Mutating a minibinder against YceI

The target was the polyisoprenoid-binding protein YceI from Burkholderiales, and the binder was a helical minibinder of 69 residues.

Target sequence: MLRNCLLLLLAACSLTATAADKYLVDQEHTFSNFEYKHWGLSLQRGRFDKNSGSIELDMENKTGSLQIAIEAESINTGSDTFNKILRSPSFFNIEKYPKITFQSNKMVFNEDKLVQVEGDLTIKDVTRKVVVDITQFECRFMILYLKRACGANGNTKILRSDYGVGRYVPFVSDEVTLSFSVEAIKE

Starting binder: QSMSHKAIRRALEEMLEEAEEKKKDSEYKDLIEAFIDELKSMLKELDRVESNGESNSEVQKKLQAILLV

Computed backbone of the complex, before any changes:
């Protein structure tokens, strides 16, 4: 009798222990963009083309986590010469710091919509907390994948001088707007 | 394309003048000072290569990199 009661209690506990759903970043539809002001003349834009990672979402409990890796060598300004300069020791120093990372376990929801992600952004040897504002968040079943997928857009602002990439500040702006497009497919 | 010594010097001196002016009341004094030191080093190298009859191509490459970023 005691053994049967214990088995029933364990079965009841298993009904409350649903795992978060895991999503893998779709590298073909995920980009990290940056925007800055150049000599007071214009806003210039570039992006990182290679972004990978995993995202866990628990929509019932409105929680989640993510781990994103950005290949620093994938920087794309539209200029081969500028890309090379940014990869050099004067900026991203990609031989020593091949990855930019963002890690979070703090997601903020308003009803069923993700609205903010707070996490640690690491560029080179500097890690700082940032808040990413989510401006678009949708999940749906994708017939072409036969899987659920989620997508989001988000943005935040950083100071380049905080991360050791502030060369020519303030003539090239210290403030940089980061904008993310992320799609992820359920495992 | 190649630039004359005179054209490179004028560009460096104009940037240096602007940087010195900006430094006076900027919160970014240390970053501006690093840029000023870079410009002064380039002017010194330009003087050296001109005096020795050497090519200015390395100074020109550095100037083009600054203007690109």
């Amino acid at each position: 009798m005691l053994r049967n009661c214990l088995l029933l209690l364990l079965a009841a506990c298993s009904l409350t222990a649903t795992a978060a759903d895991k999503y893998l970043v779709d590298q073909e539809h995920t980009f990290s963009n940056f925007e800055y002001k150049h000599w007071g003349l214009s806003l210039q834009r570039g992006r990182f083309d290679k972004n990978s990672g995993s995202i866990e979402l628990d929509m019932e409990n409105k929680t989640g986590s993510l781990q994103i890796a950005i290949e620093a060598e994938s920087i794309n300004t539209g200029s081969d010469t500028f890309n090379k300069i940014l990869r050099s020791p004067s900026f991203f120093n990609i031989e020593k710091y091949p990855k930019i990372t963002f890690q979070s376990n703090k997601m903020v929801f308003n009803e069923d919509k993700l609205v903010q992600v707070e996490g640690d952004l690491t560029i080179k040897d500097v890690t700082r907390k940032v808040v990413v504002d989510i401006t678009q968040f949708e999940c749906r079943f994708m017939i072409l994948y036969l899987k659920r997928a989620c997508g989001a857009n988000g943005n935040t602002k950083i100071l380049r001088s905080d991360y050791g990439v502030g060369r020519y500040v303030p003539f090239v702006s210290d403030e940089v707007t980061l904008s993310f497009s992320v799609e992820a497919i359920k495992e | 394309q190649s630039m004359s010594h005179k054209a490179i010097r004028r560009a460096l001196e104009e940037m240096l003048e602007e940087a010195e002016e900006k430094k006076k009341d900027s919160e970014y004094k240390d970053l501006i000072e690093a840029f000023i030191d870079e410009l002064k080093s380039m002017l010194k190298e330009l003087d050296r290569v001109e005096s020795n009859g050497e090519s200015n191509s390395e100074v020109q490459k550095k100037l083009q990199a600054i203007l690109l970023v």

The site on the target was largely hydrophobic. It comprised a loop stretch from Gly166 to Asp174, the nearby His38 and Trp39, and a patch formed by Thr81, Phe82, Ile85 and Phe91. All structures and binding effects were computed with a model, not measured. Each step mutated the working design, meaning the best so far, and was compared with it.

The first step combined K22R, Y28K, A65P and I66V, which the model suggested would greatly hinder recognition. No reliable pose emerged. The binder's loop residue Tyr28 had lain against the target's Val169, Pro170 and Asp174. Losing that ring or putting proline into helix 3 could have hurt, but the mutations could not be separated.

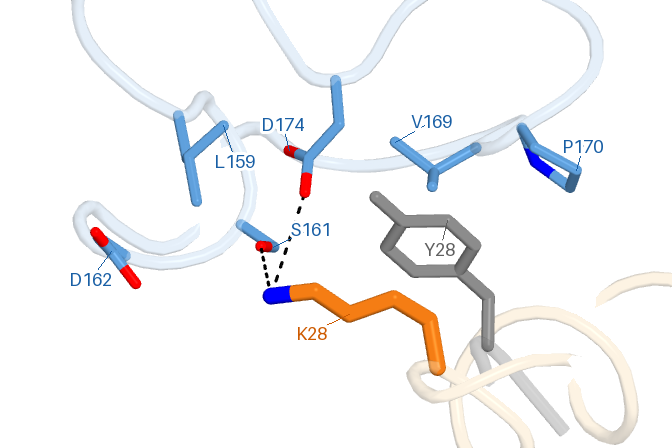
Y28K near target Val169, Pro170 and Asp174, with the old side chain gray, the new one orange and target residues blue. Each close-up shows one of several predicted models, with close polar atoms joined by dashes; the text goes by what most predictions agree on, which may be fewer bonds.

With E18K, K22L, L31V and L68A, predicted binding came out far weaker, and the binder could not be placed with confidence. Its Leu31 had touched the target's Val169, and its Leu68 had covered Thr81 and Phe82. Shortening both leucines may have removed useful hydrophobic surface.

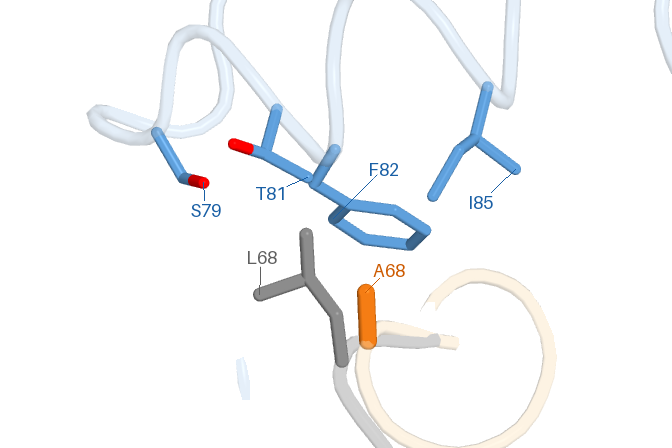
L68A beside target Thr81, Phe82 and Ile85.

When L31Y went into helix 2, predicted affinity rose. Leucine had reached only the target's Val169, whereas tyrosine also packed against Ser161 and Gly166. A broad ring probably suited the surface left open by these small residues. This became the working design.

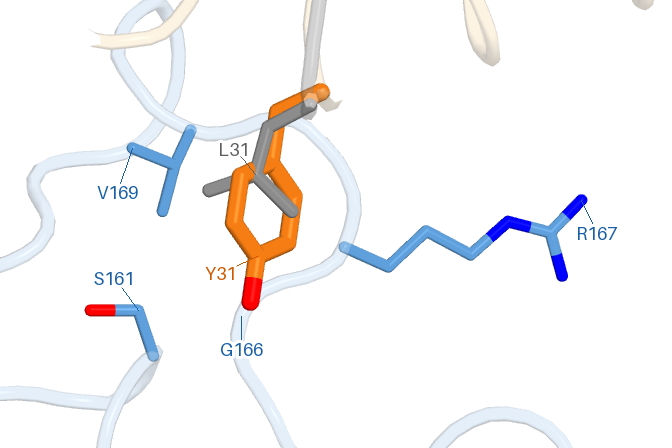
L31Y beside target Ser161, Gly166 and Val169.

The Y31Q variant was predicted to engage the target less strongly. Glutamine lost Ser161 and Gly166 and only grazed Val169, suggesting that a flexible polar chain could not replace the ring. Elsewhere, the target's Ile85 traded its contact with binder Val69 for one with Ala65. Tyr31 stayed.

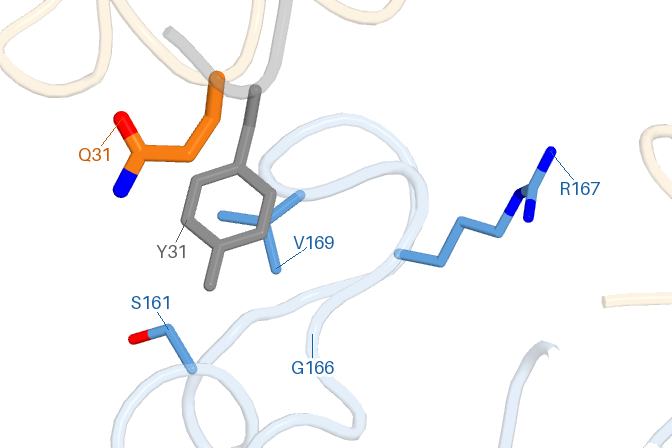
Y31Q beside target Ser161, Gly166 and Val169.

The model suggested that Y31T, I32M, E38A and L68Y together would severely impair recognition, and it gave no dependable pose. The set removed the ring at binder position 31 and the salt bridge from Glu38 to the target's Arg167. It also changed the side chains facing Pro170 and Phe82, so no single cause stood out.

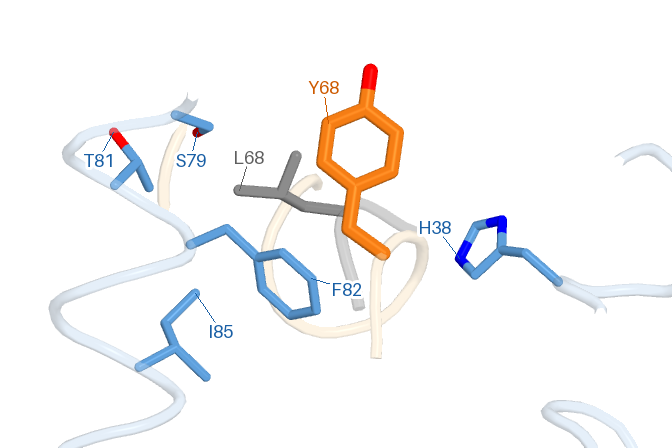
L68Y near target Thr81, Phe82 and Ile85.

With K22E, computed binding was about equal to that of the working design. Both side chains rested on the target's Pro170 and Phe171 from helix 1. The contact probably relied on the carbon portion of the chain more than on its charge. Lys22 was kept.

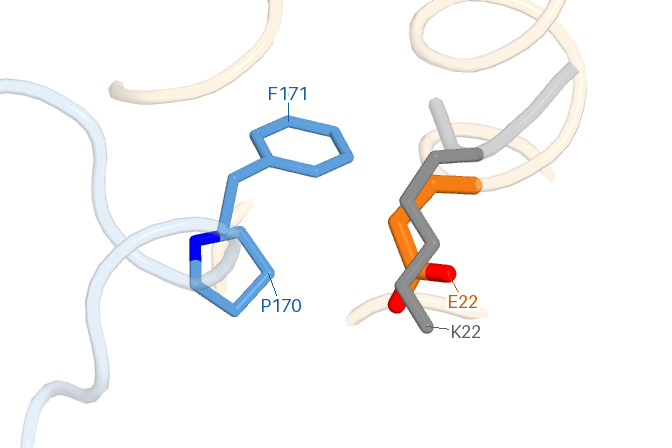
K22E beside target Pro170 and Phe171.

Introducing A19E, K22A, E38H and L68V made predicted affinity fall sharply and left the pose uncertain. The set put a charge where binder Ala19 had met the target's Phe171, removed the acid paired with Arg167, and shortened two packing side chains. Any of these could have contributed.

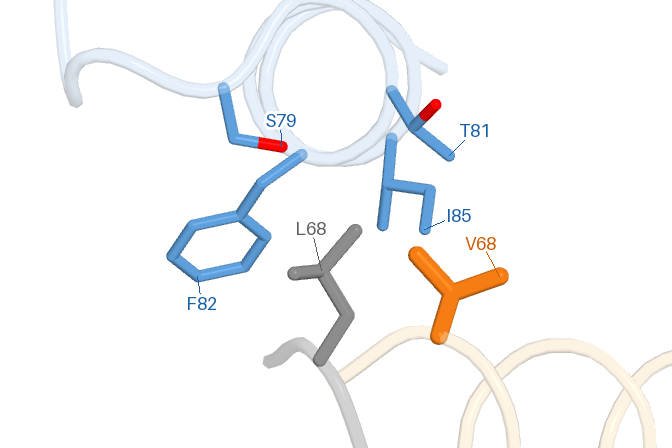
L68V near target Thr81, Phe82 and Ile85.

The variant carrying E18Q, K22M, Y28F and Y31F engaged the target far less strongly in the model, with no trustworthy pose. Both rings remained but lost their hydroxyls, and binder Tyr28 had been hydrogen bonded to the target's Asp174. That bond may have mattered, although two helix 1 residues facing Phe171 changed as well.

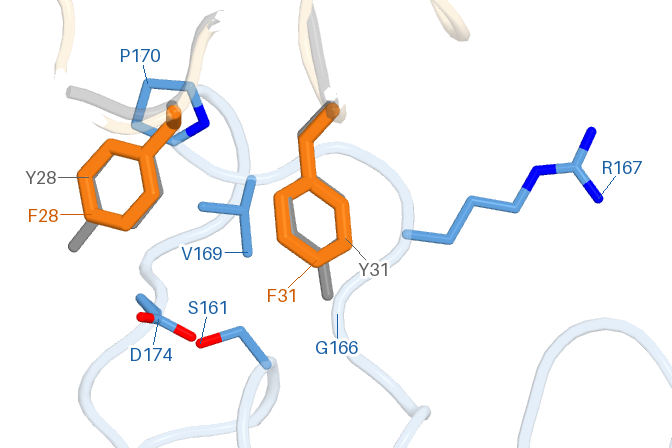
Y28F and Y31F near target Ser161, Gly166, Val169, Pro170 and Asp174.

The model suggested that A19V enhanced recognition. This helix 1 position touched the target's Phe171 both before and after. With no new partner, the likely explanation was that valine's extra methyl groups covered the aromatic ring more fully. Val19 was carried forward.

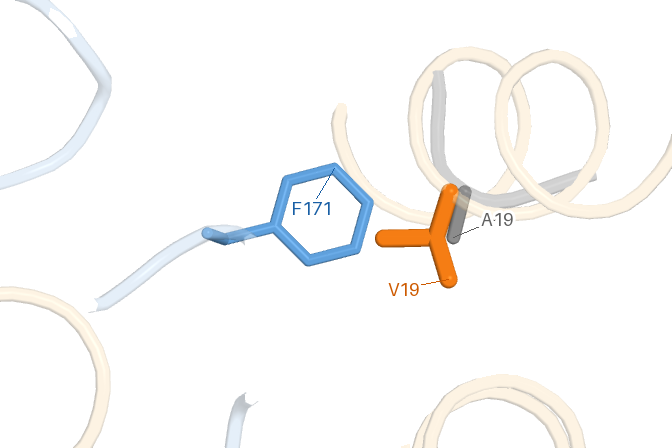
A19V beside target Phe171.

With F35M, predicted binding came out weaker. In helix 2, methionine reached the same target residues as phenylalanine: Trp39, Tyr168 and Phe171. The contacts alone did not explain the loss, but a rigid, flat ring may fit this aromatic cluster better than a flexible chain. Phe35 stayed.

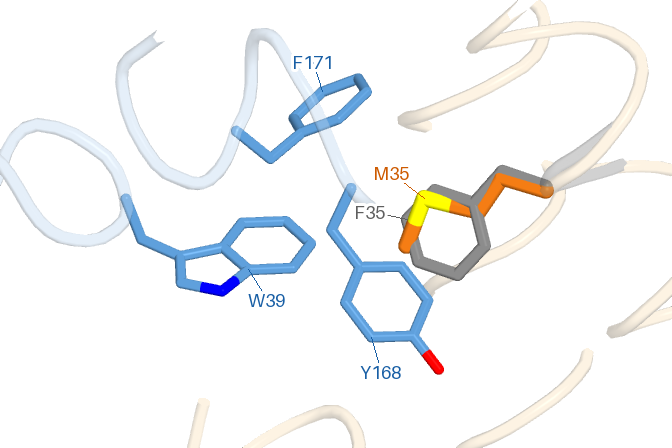
F35M among target Trp39, Tyr168 and Phe171.

When V69I was placed at the binder's C-terminus, predicted affinity held. Isoleucine, like valine, sat against the target's Phe82, Ile85, Phe91 and Tyr168. The patch seemed to accept an extra carbon without rewarding it, and Val69 was retained.

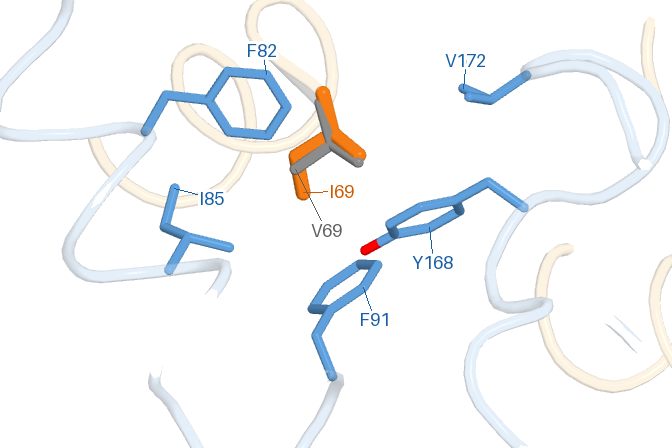
V69I among target Phe82, Ile85, Phe91 and Tyr168.

The L67Y variant was predicted to engage the target about as strongly as the working design. This helix 3 residue hydrogen bonded to the target's His38 through its backbone, which either side chain allowed. The ring added no contact, and the mutation was not adopted at this step.

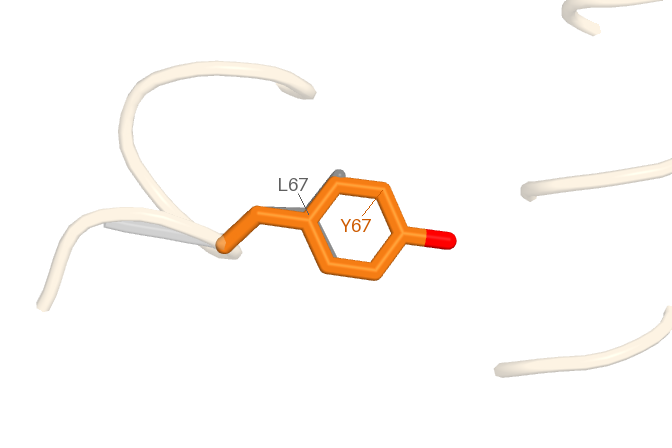
L67Y, with no target residue close enough to be drawn.

The model suggested that F35K badly hindered recognition, and it found no convincing pose. Phenylalanine had nestled among the target's Trp39, Tyr168 and Phe171. Lysine presumably gave up that packing while bringing a charge that is costly to bury, a harsher change than methionine.

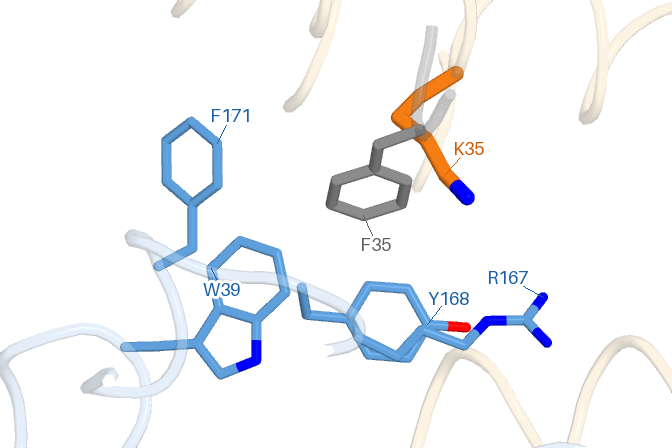
F35K near target Trp39, Arg167, Tyr168 and Phe171.

With M15P, F35L, E38I and L68A, computed binding was much weaker and the pose was again unresolved. Proline entered helix 1 where binder Met15 had touched the target's Trp39. The ring at position 35, the salt bridge to Arg167 and much of the side chain facing Phe82 went too, so the blame could not be assigned.

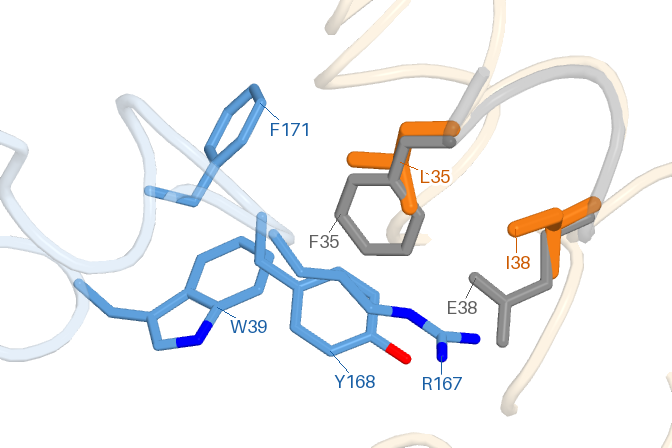
E38I and F35L, overlaid on the earlier design's pose, near target Trp39, Arg167, Tyr168 and Phe171.

When M15T, A65N, I66V and L67Y went in together, predicted affinity rose. Binder Thr15 only brushed the target's Trp39, and Val66 made lighter contact with Tyr168 than isoleucine had. Meanwhile, Asn65 packed against Ile85, which alanine had merely skimmed, and Tyr67 kept the backbone bond to His38 while now leaning on Trp39. Since L67Y alone had made little difference, the smaller residues at 15 and 66 may have made room for its ring, though no mutation could be credited individually. All four entered the working design.

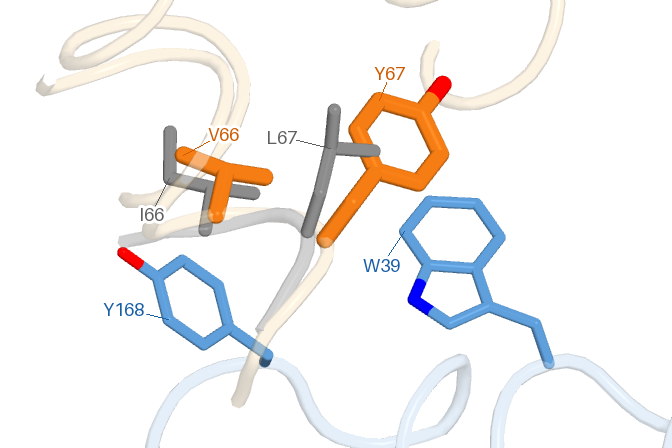
L67Y and I66V beside target Trp39 and Tyr168.

The E38D variant engaged the target less strongly in the model. Aspartate preserved the salt bridge from helix 2 to the target's Arg167 but lost both the hydrogen bond and the packing with Tyr168. Glutamate's extra methylene apparently let it reach both partners, and Glu38 stayed.

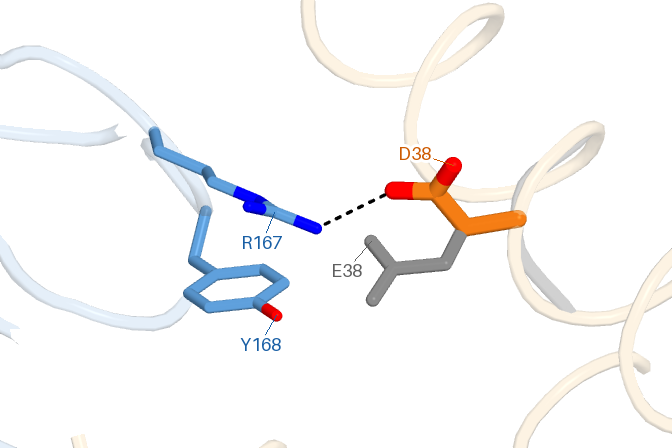
E38D beside target Arg167 and Tyr168.

The model suggested that V19P, K22E, I32V and E38D together greatly hindered recognition. Binder Pro19 still touched the target's Phe171, and Glu22 still met Pro170 and Phe171. However, Val32 loosened the contact with Pro170, and Asp38 again lost Tyr168. Binder Tyr31 gained a hydrogen bond to the backbone of Ser161, evidently too little to compensate. E38D had already been unfavorable alone, and proline may also have strained helix 1. The set was dropped.

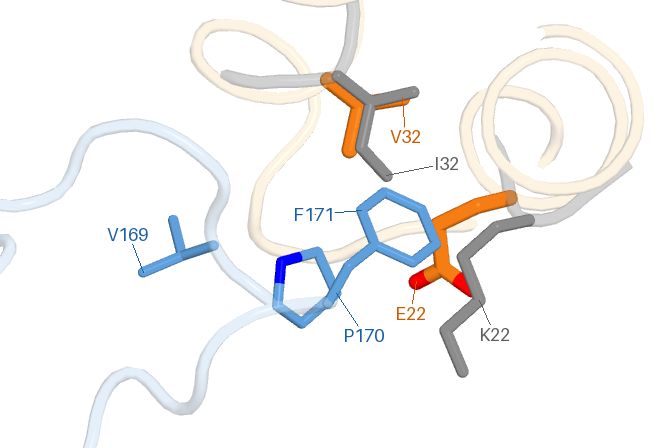
K22E and I32V beside target Val169, Pro170 and Phe171.

The best design overall carried M15T, A19V, L31Y, A65N, I66V and L67Y. It was predicted to bind far better than the starting binder, with a confidently modelled interface.

Final binder: QSMSHKAIRRALEETLEEVEEKKKDSEYKDYIEAFIDELKSMLKELDRVESNGESNSEVQKKLQNVYLV

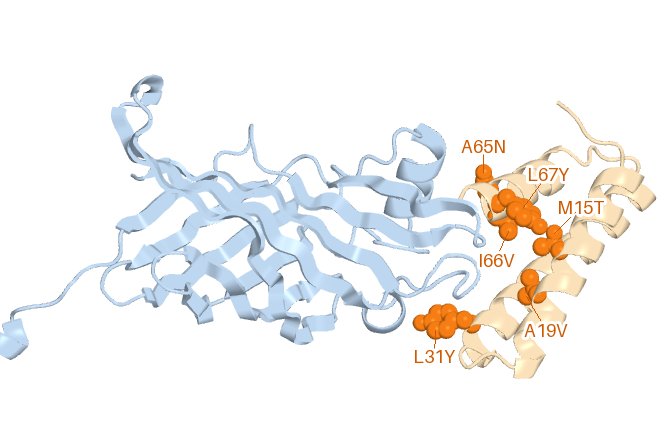
The final complex, with the target pale blue, the binder pale orange and the side chains that differ from the start as orange spheres.

The predictions favored a binder that covered the target's hydrophobic loop with well-fitted side chains. That meant phenylalanine at binder position 35 among Trp39, Tyr168 and Phe171, tyrosine at 31 across Ser161, Gly166 and Val169, and valine at 19 against Phe171. At 38 they favored glutamate, long enough to reach both Arg167 and Tyr168. Position 22 accepted either lysine or glutamate, and position 69 either valine or isoleucine. Asn65 against Ile85 and Tyr67 against Trp39 were favored only as a set with Thr15 and Val66. Binder Tyr28, Ile32 and Leu68 remained in the interface, but none was tested alone.

The predictions argued against methionine and especially lysine at 35, glutamine at 31, and aspartate at 38. Every set that put proline into a helix, or changed several of the main contacts at once, also fared much worse in the model.